# Substitutions in a nanobody designed against an acyl carrier protein

The nanobody covers a mostly helical surface of an acyl carrier protein from Rhodospirillales. Methionine, valine and alanine side chains form a nonpolar patch beside a glutamine, and neighbouring loops add acidic residues. All structures and binding outcomes here are computed predictions, not measurements.

Target sequence: MHTLKRLMNVFSTVLEIDDETTIKNLEYNTIPKWDSVGHMQLIAAIETEFDILMETEQIIDMNCFDMACSILGDHGIDNITRK

Starting nanobody: QVQLVESGGGLVQAGASLRLSCAASGSSDLLSRSVMGWYRQAPGKQRELVAAILGDGRLTNYADSVKGRFTISRDRAKNMVYLQMNSLKPEDTAVYYCNFDAVLGGERYESWGQGTQVTVSS

Here is the predicted structure of the unmutated complex.
Amino acid sequence: MHTLKRLMNVFSTVLEIDDETTIKNLEYNTIPKWDSVGHMQLIAAIETEFDILMETEQIIDMNCFDMACSILGDHGIDNITRK
Amino acid sequence: QVQLVESGGGLVQAGASLRLSCAASGSSDLLSRSVMGWYRQAPGKQRELVAAILGDGRLTNYADSVKGRFTISRDRAKNMVYLQMNSLKPEDTAVYYCNFDAVLGGERYESWGQGTQVTVSS
């Protein structure tokens, strides 16, 4: 839950959305704030929060919250699924 | 905090080139973990994106109207961001602003420069 909440807070802060259900269901480029610049901001914020460096493929593939969770798991940040 | 100072604007003829510079100072953690960019605002219009660059240089993004003509770049050692503007057109006339945006510790940090005027005569 701590890791999941941290990721939710990053999405919320960057995309200016407070509702966790909305964040959970968002997809890249389906809202004005998550466009190409918003994506760059989101990547930077996630890398900062979790002290990771995403590979180019991961950056391209991150099109939703669940994919962001999967990417964190690939970087050894495994508590993402806790309540 | 991060402070931004733009320079390099001026009056030029259509077809000319200019290079804008943005000097950034402040926290090195914020500077390395940011998105920086150039925006512009013509009189009576809303501020619009021109180009953005990830703080470590891995990614860039350009407005469609400037692709192929403008190039954003950075010098990490000097904390400089540049906008090389080639093949300038009268419609590029605007005040150009350097922008910094980062999220750290759940807080958003945003800074704008004071702007530099670019005027392109026909």
């Amino acid at each position: 839950m701590h890791t999941l909440k941290r990721l939710m807070n990053v999405f919320s802060t960057v995309l200016e959305i407070d509702d966790e259900t909305t964040i959970k269901n968002l997809e890249y480029n389906t809202i004005p704030k998550w466009d190409s610049v918003g994506h760059m901001q989101l990547i930077a914020a996630i890398e900062t929060e979790f002290d990771i460096l995403m590979e180019t493929e991961q950056i391209i593939d991150m099109n939703c919250f669940d994919m962001a969770c999967s990417i964190l798991g690939d970087h050894g940040i495994d508590n993402i699924t806790r309540k | 905090q991060v402070q931004l100072v733009e320079s390099g604007g001026g009056l030029v003829q259509a077809g000319a080139s200019l290079r804008l510079s943005c000097a950034a100072s402040g926290s090195s953690d914020l500077l390395s973990r940011s998105v920086m960019g150039w925006y512009r605002q013509a009189p009576g219009k809303q501020r619009e994106l021109v180009a953005a660059i990830l703080g470590d240089g891995r990614l860039t993004n350009y407005a469609d109207s400037v692709k192929g003509r403008f190039t954003i770049s950075r010098d990490r050692a000097k904390n400089m961001v540049y906008l090389q503007m080639n093949s300038l057109k009268p419609e590029d006339t605007a005040v150009y602003y350097c922008n910094f945006d980062a999220v750290l510790g759940g807080e958003r940090y945003e800074s704008w420069g004071q702007g530099t005027q670019v005027t392109v005569s026909s």

Substitutions are always in the nanobody and fall in its binding loops, CDR1 to CDR3. Each mutant is compared with the working design, the best so far, which is initially the starting nanobody. Substitutions carry forward only where stated.

## 1. Ala52Val

Ala52 in CDR2 rests against target Met40. With valine here, predicted affinity is essentially unchanged. The larger side chain keeps that contact and also reaches target Val37, so the site appears to accommodate a little more nonpolar bulk without rewarding it.

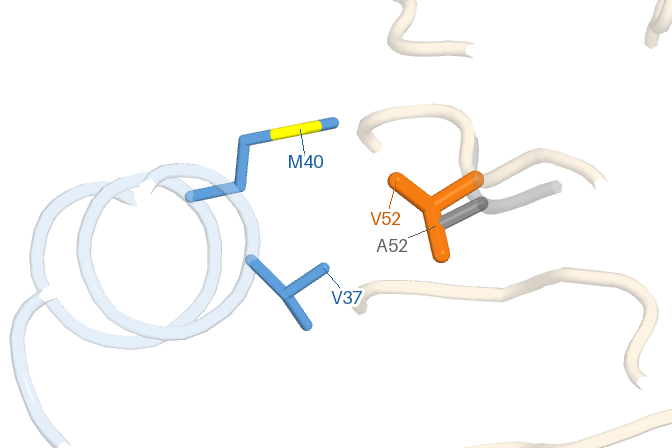
Ala52Val beside target Val37 and Met40, with the old side chain gray, the new one orange and target residues blue. Only one of the repeated predictions is pictured each time, with dashes for its possible hydrogen bonds; a bond that most other predictions lack is treated as absent in the text.

## 2. Arg33Gly

Arg33 in CDR1 lies against target Thr48 and forms a salt bridge with target Asp51. Removing its side chain leaves predicted affinity about the same. Glycine only grazes target Ala44 and Thr48, and nanobody Leu104 also loses its packing on Thr48. The salt bridge may contribute little because water competes for its charges.

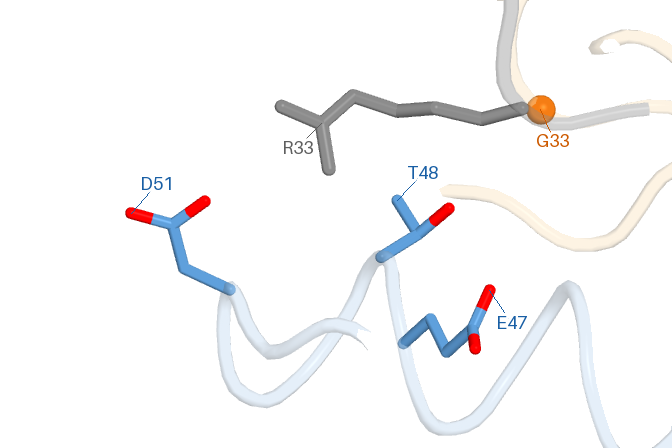
Arg33Gly with target Glu47, Thr48 and Asp51.

## 3. Arg33Ser, Asp101Arg and Gly106Pro

This mutant replaces Arg33, the partner of target Asp51, and two CDR3 residues: Asp101, which meets target Gln41, and Gly106, which brushes target Thr13. Predicted affinity decreases sharply, and no reliable binding pose emerges. Since Arg33 can be removed alone, suspicion falls on the charge reversal or the rigid proline, though neither is isolated.

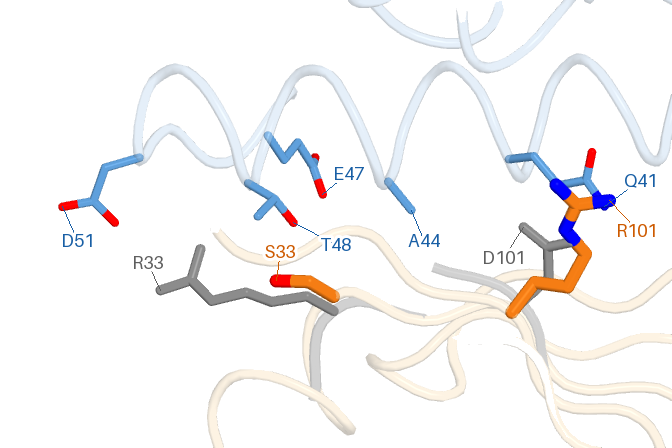
Arg33Ser and Asp101Arg overlaid on the working design's pose, near target Gln41, Thr48 and Asp51.

## 4. Leu54Arg

Leu54 in CDR2 covers target Met40 and Ala44. Arginine is expected to reduce affinity greatly, and the nanobody cannot be placed with confidence. A likely cause is the cost of burying a long, charged side chain against nonpolar surface.

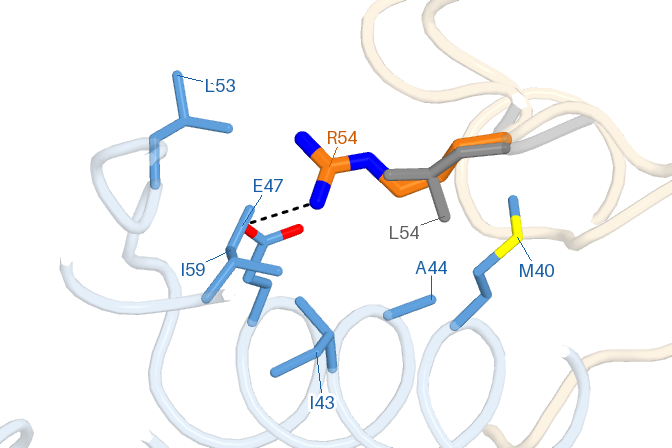
Leu54Arg among target residues including Met40, Ile43, Ala44 and Glu47.

## 5. Gly105Leu

Gly105 in CDR3 makes only glancing contact with target Glu49. Leucine brings a large decrease in predicted affinity, leaving no dependable pose to inspect. So faint a contact does not explain the loss; the loop may need glycine's flexibility or lack room for leucine.

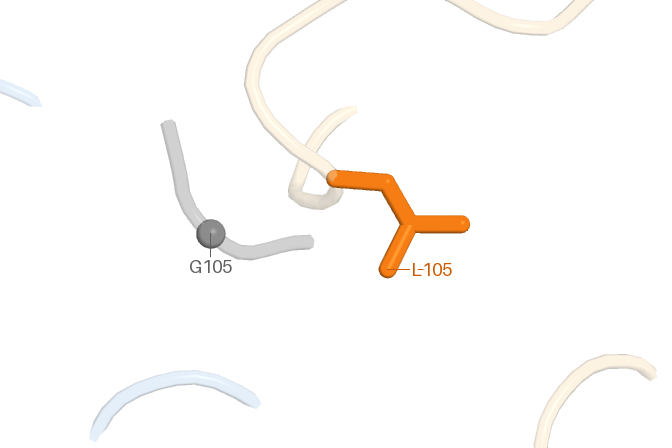
Gly105Leu, with no target residue near enough to draw.

## 6. Leu54Thr, Gly105Ser and Arg108Tyr

Leu54 sits on target Met40 and Ala44, and Gly105 skims target Glu49. Arg108 in CDR3 pairs with target Glu16 and hydrogen-bonds to the target's Gln41 and Val14 backbone, although it lies near the like charge of target Lys33. Together, the substitutions decrease predicted affinity.

Thr54 retains only the Met40 contact, Ser105 has no stable partner, and Tyr108 merely grazes target Thr13 and Gln41. Nanobody Asp101 gains a hydrogen bond to Gln41, apparently too little to offset the losses.

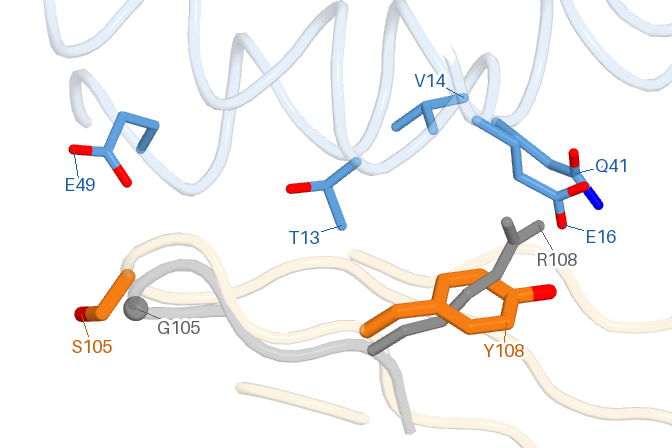
Arg108Tyr and Gly105Ser with target Thr13, Val14, Glu16, Gln41 and Glu49.

## 7. Ala52Lys, Arg58Tyr and Thr60Phe

In CDR2, Ala52 contacts target Met40, which Thr60 touches lightly. Arg58 forms a salt bridge with target Glu47, leans on target Leu53 and hydrogen-bonds to the target's Met54 backbone. Replacing all three is expected to reduce affinity severely. The pose becomes uncertain, and a buried lysine, the lost arginine contacts or added aromatic bulk could each be responsible.

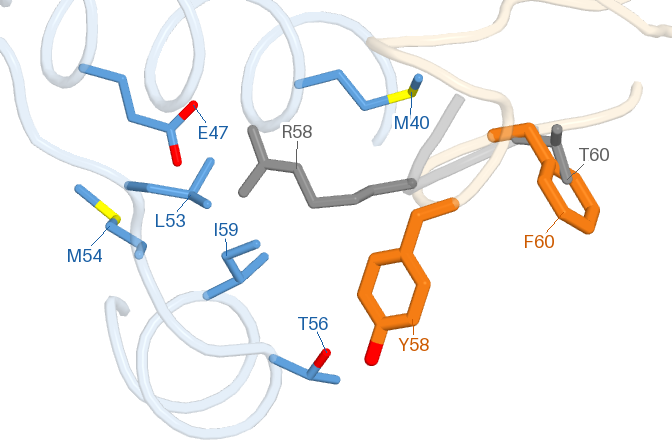
Arg58Tyr and Thr60Phe overlaid on the working design's pose, near target Met40, Glu47, Leu53 and Met54.

## 8. Leu54Ile

The leucine over target Met40 and Ala44 becomes its isomer, isoleucine. Predicted affinity holds roughly steady. Packing shifts to target Ile43 and Ala44, apparently trading one nonpolar contact for another. Set beside the arginine result, this suggests that hydrophobic character matters more here than exact shape.

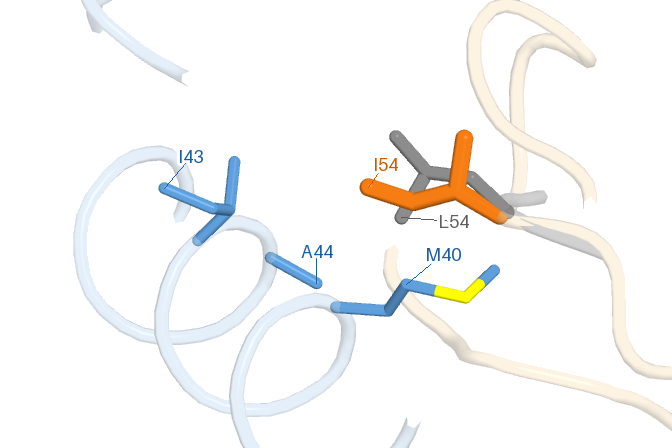
Leu54Ile with target Met40, Ile43 and Ala44.

## 9. Leu104Ala

Leu104 in CDR3 lies against target Thr48. Shortening it to alanine increases predicted affinity, and this mutant becomes the working design. Ala104 scarcely reaches Thr48, so the contacts do not account for the gain. One possibility is that the loop settles more easily without leucine's branched side chain.

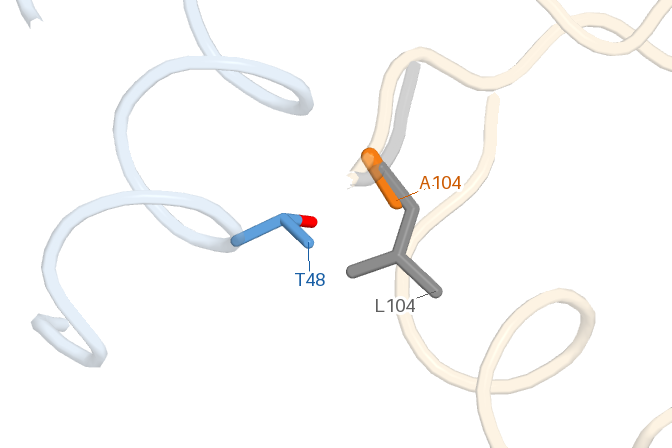
Leu104Ala beside target Thr48.

## 10. Val35Ile

Val35 in CDR1 nestles against target Met40 and Gln41. Isoleucine adds a single carbon, and predicted affinity decreases steeply. Ile35 touches the same residues, but nanobody Arg58 loses its hydrogen bond to the target's Met54 backbone. The fit may be so close that extra bulk displaces other parts of the interface.

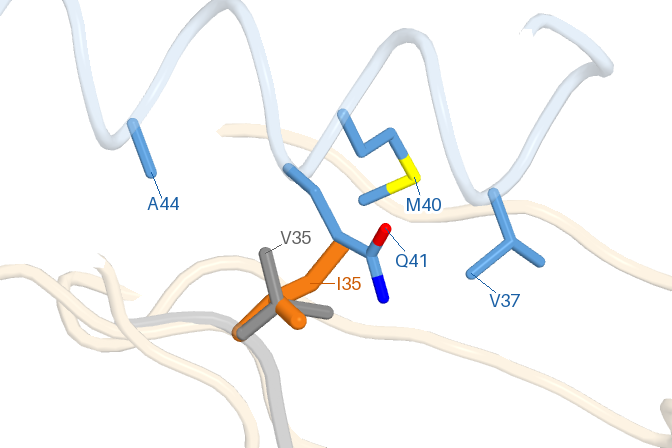
Val35Ile with target Val37, Met40, Gln41 and Ala44.

## 11. Arg108Tyr

Arg108, which links CDR3 to the target's Glu16, Gln41 and Val14 backbone, is now replaced alone. Tyrosine is expected to reduce affinity greatly, and no trustworthy pose results. A neutral ring probably cannot reproduce arginine's salt bridge and spread of hydrogen bonds, consistent with their loss in mutant 6.

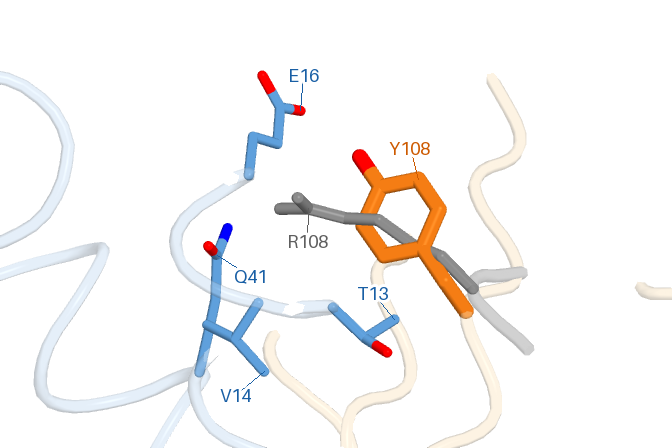
Arg108Tyr overlaid on the working design's pose, with target Thr13, Val14, Glu16 and Gln41.

## 12. Ile53Pro, Ala104Phe and Gly105Pro

Ile53 in CDR2 brushes target Met40; in CDR3, Ala104 brushes target Thr48 and Gly105 now has no persistent contact. Predicted affinity decreases sharply for the combination, and the binding geometry is unresolved. Proline restricts the backbone and removes its amide hydrogen, so either loop may be distorted, although phenylalanine could also contribute.

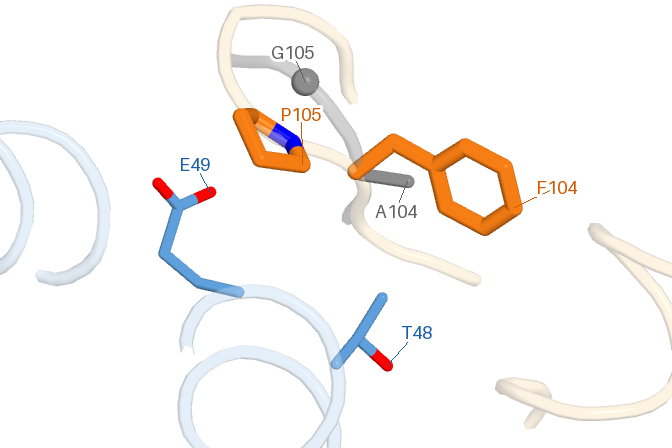
Gly105Pro and Ala104Phe overlaid on the working design's pose, with target Thr48 and Glu49.

## 13. Gly106Asp

Gly106 in CDR3 only just reaches target Thr13. Aspartate causes a large decrease in predicted affinity, with no convincing placement of the nanobody. The loop may rely on a backbone shape suited to glycine, or the new negative charge may be repelled by nearby target Glu49.

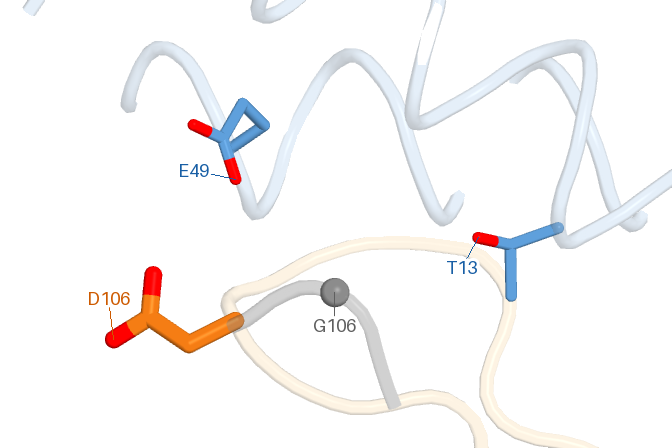
Gly106Asp overlaid on the working design's pose, with target Thr13 and Glu49.

## 14. Leu30Ile

Leu30 in CDR1 has no lasting contact with the target. Isoleucine makes no appreciable difference to predicted affinity. It does not engage the target either, which probably explains why this conservative exchange is tolerated.

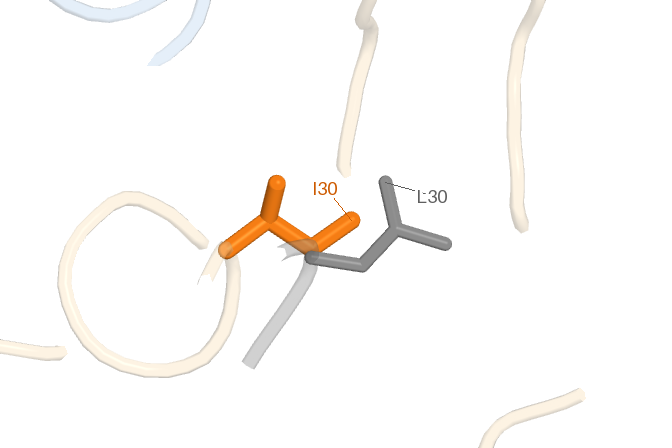
Leu30Ile, with no target residue within drawing range.

## 15. Val35Trp, Val103Pro and Arg108Lys

Val35 meets target Met40 and Gln41, while Val103 in CDR3 fits against target Thr13, Val14 and Ala45. Arg108 supplies polar links to target Val14, Glu16 and Gln41. The three substitutions are expected to reduce affinity greatly.

Trp35 contacts Met40 and hydrogen-bonds to its backbone, Pro103 lies on target Ala44 and Ala45, and Lys108 finds no steady partner. Nanobody Arg58 gains a backbone hydrogen bond to target Thr56, and nanobody Asn61 reaches Met40. However, nanobody Leu54 comes off Ala44 and nanobody Leu59 off Met40. The interface appears to rearrange unfavorably, with no single substitution identifiable as the cause.

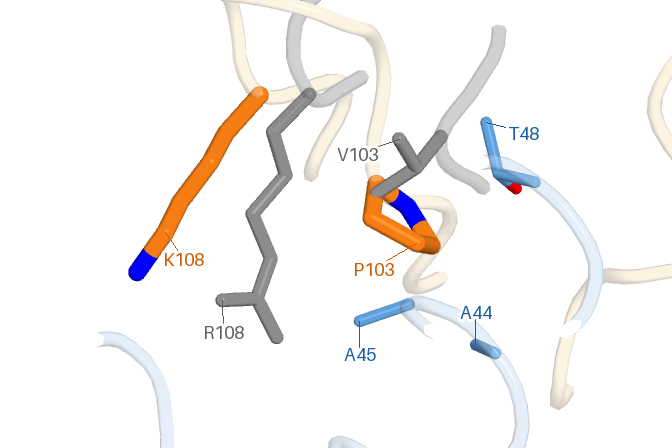
Val103Pro and Arg108Lys near target Ala44, Ala45 and Thr48, with the working design overlaid on the mutant's pose.

## 16. Leu59Tyr, Asp101Asn and Ala102Leu

Leu59 in CDR2 contacts target Met40 and Ile59. In CDR3, Asp101 rests on target Gln41 and Ala102 has no regular partner. Predicted affinity increases, and all three substitutions enter the working design.

Tyr59 and Asn101 keep their predecessors' contacts, Leu102 reaches target Ala44, and nanobody Leu54 adds target Ile43. Broader nonpolar coverage and removal of a negative charge from the interface are both plausible reasons, but their contributions cannot be separated.

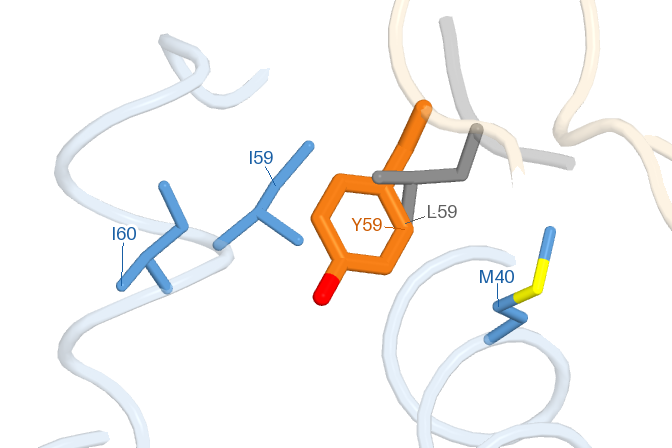
Leu59Tyr with target Met40, Ile59 and Ile60.

## 17. Ser34Gly

Ser34 in CDR1 makes no sustained target contact. Glycine is expected to enhance affinity and is carried forward. Gly34 lightly touches target Ala44, while nanobody Arg33 loses a hydrogen bond to the target's Ile52 backbone and nanobody Leu54 leaves target Ile43. These contacts do not explain the improvement, though a smaller, more flexible residue may ease the loop's fit.

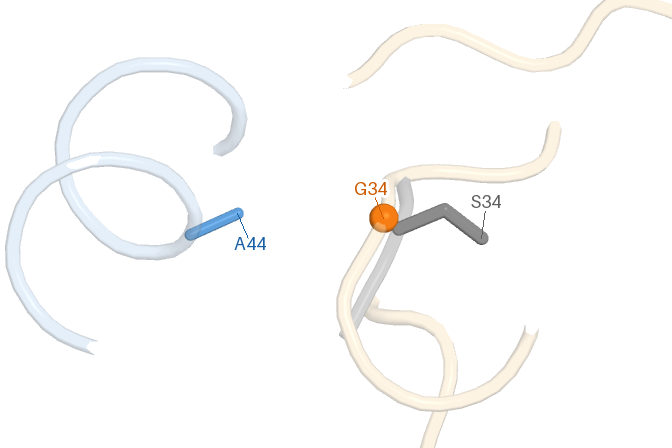
Ser34Gly beside target Ala44.

## 18. Ala104Arg

Ala104 in CDR3 is in marginal contact with target Thr48. With arginine, predicted affinity stays about level, so alanine remains. The long side chain restores packing on Thr48, suggesting that this contact is worth little and that small size alone does not explain the earlier gain from Leu104Ala.

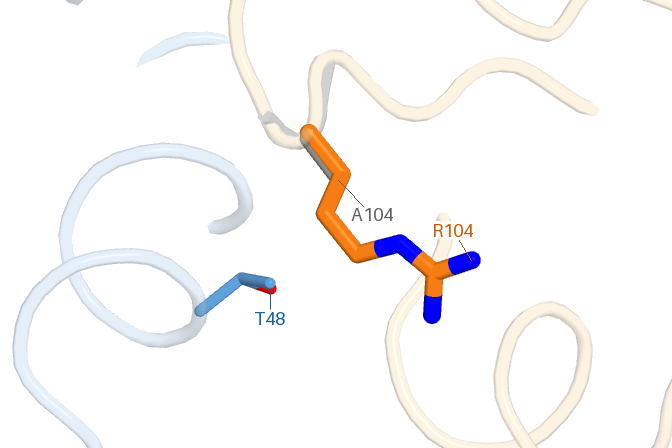
Ala104Arg beside target Thr48.

## 19. Asn101Thr

Asn101 in CDR3 lies against target Gln41. Predicted affinity decreases with threonine. The Gln41 contact survives, but nanobody Leu54 moves from target Ala44 to Met40, nanobody Leu102 also leaves Ala44, and nanobody Arg108 loses a hydrogen bond to the target's Thr13 backbone. Nanobody Asp56 also approaches the like charge of target Glu47. Threonine's branching close to the backbone may shift how the loops sit.

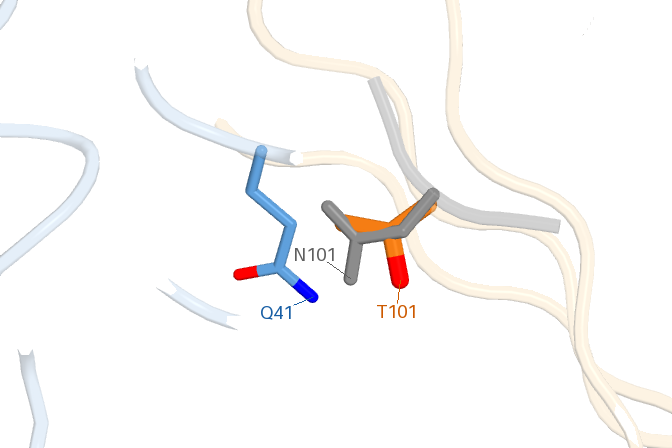
Asn101Thr beside target Gln41.

## The final design

The best design is mutant 17, which carries Ser34Gly, Leu59Tyr, Asp101Asn, Ala102Leu and Leu104Ala. Its predicted affinity is far higher than that of the starting nanobody, and its interface is modelled with confidence.

Final sequence: QVQLVESGGGLVQAGASLRLSCAASGSSDLLSRGVMGWYRQAPGKQRELVAAILGDGRYTNYADSVKGRFTISRDRAKNMVYLQMNSLKPEDTAVYYCNFNLVAGGERYESWGQGTQVTVSS

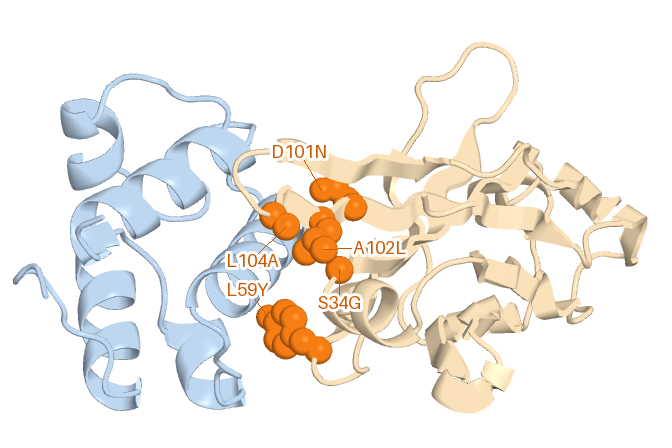
The final complex, with the target pale blue, the nanobody pale orange and side chains that differ from the start as orange spheres.

## What this target wants from a binder

The predictions favor closely fitted nonpolar side chains over the target's helices. Nanobody Val35, Ala52 and Tyr59 gather around target Met40, and framework Leu49 covers target Val37. Nanobody Leu54, for which isoleucine also serves, joins Leu102 on target Ala44, while nanobody Val103 meets target Thr13, Val14 and Ala45.

Around this patch, the favored design uses arginines to pair with acidic residues and hydrogen-bond to the backbone: Arg108 at target Glu16 and Arg58 at target Glu47. The evidence is firmer for Arg108, since Arg58 is never replaced alone. Against target Gln41, asparagine is preferred to threonine at nanobody position 101, although the gain from Tyr59, Asn101 and Leu102 is established only as a set. Glycine is favored at position 34, and alanine or arginine at 104. Packing on target Thr48 and the salt bridge to target Asp51 appear dispensable.

The predictions argue against extra bulk at nanobody position 35, arginine at 54 and the loss of Arg108. They also favor leaving Gly105 and Gly106 in place, even though these residues hardly touch the target. Prolines in the binding loops warrant caution, as every combination containing one sharply decreases predicted affinity.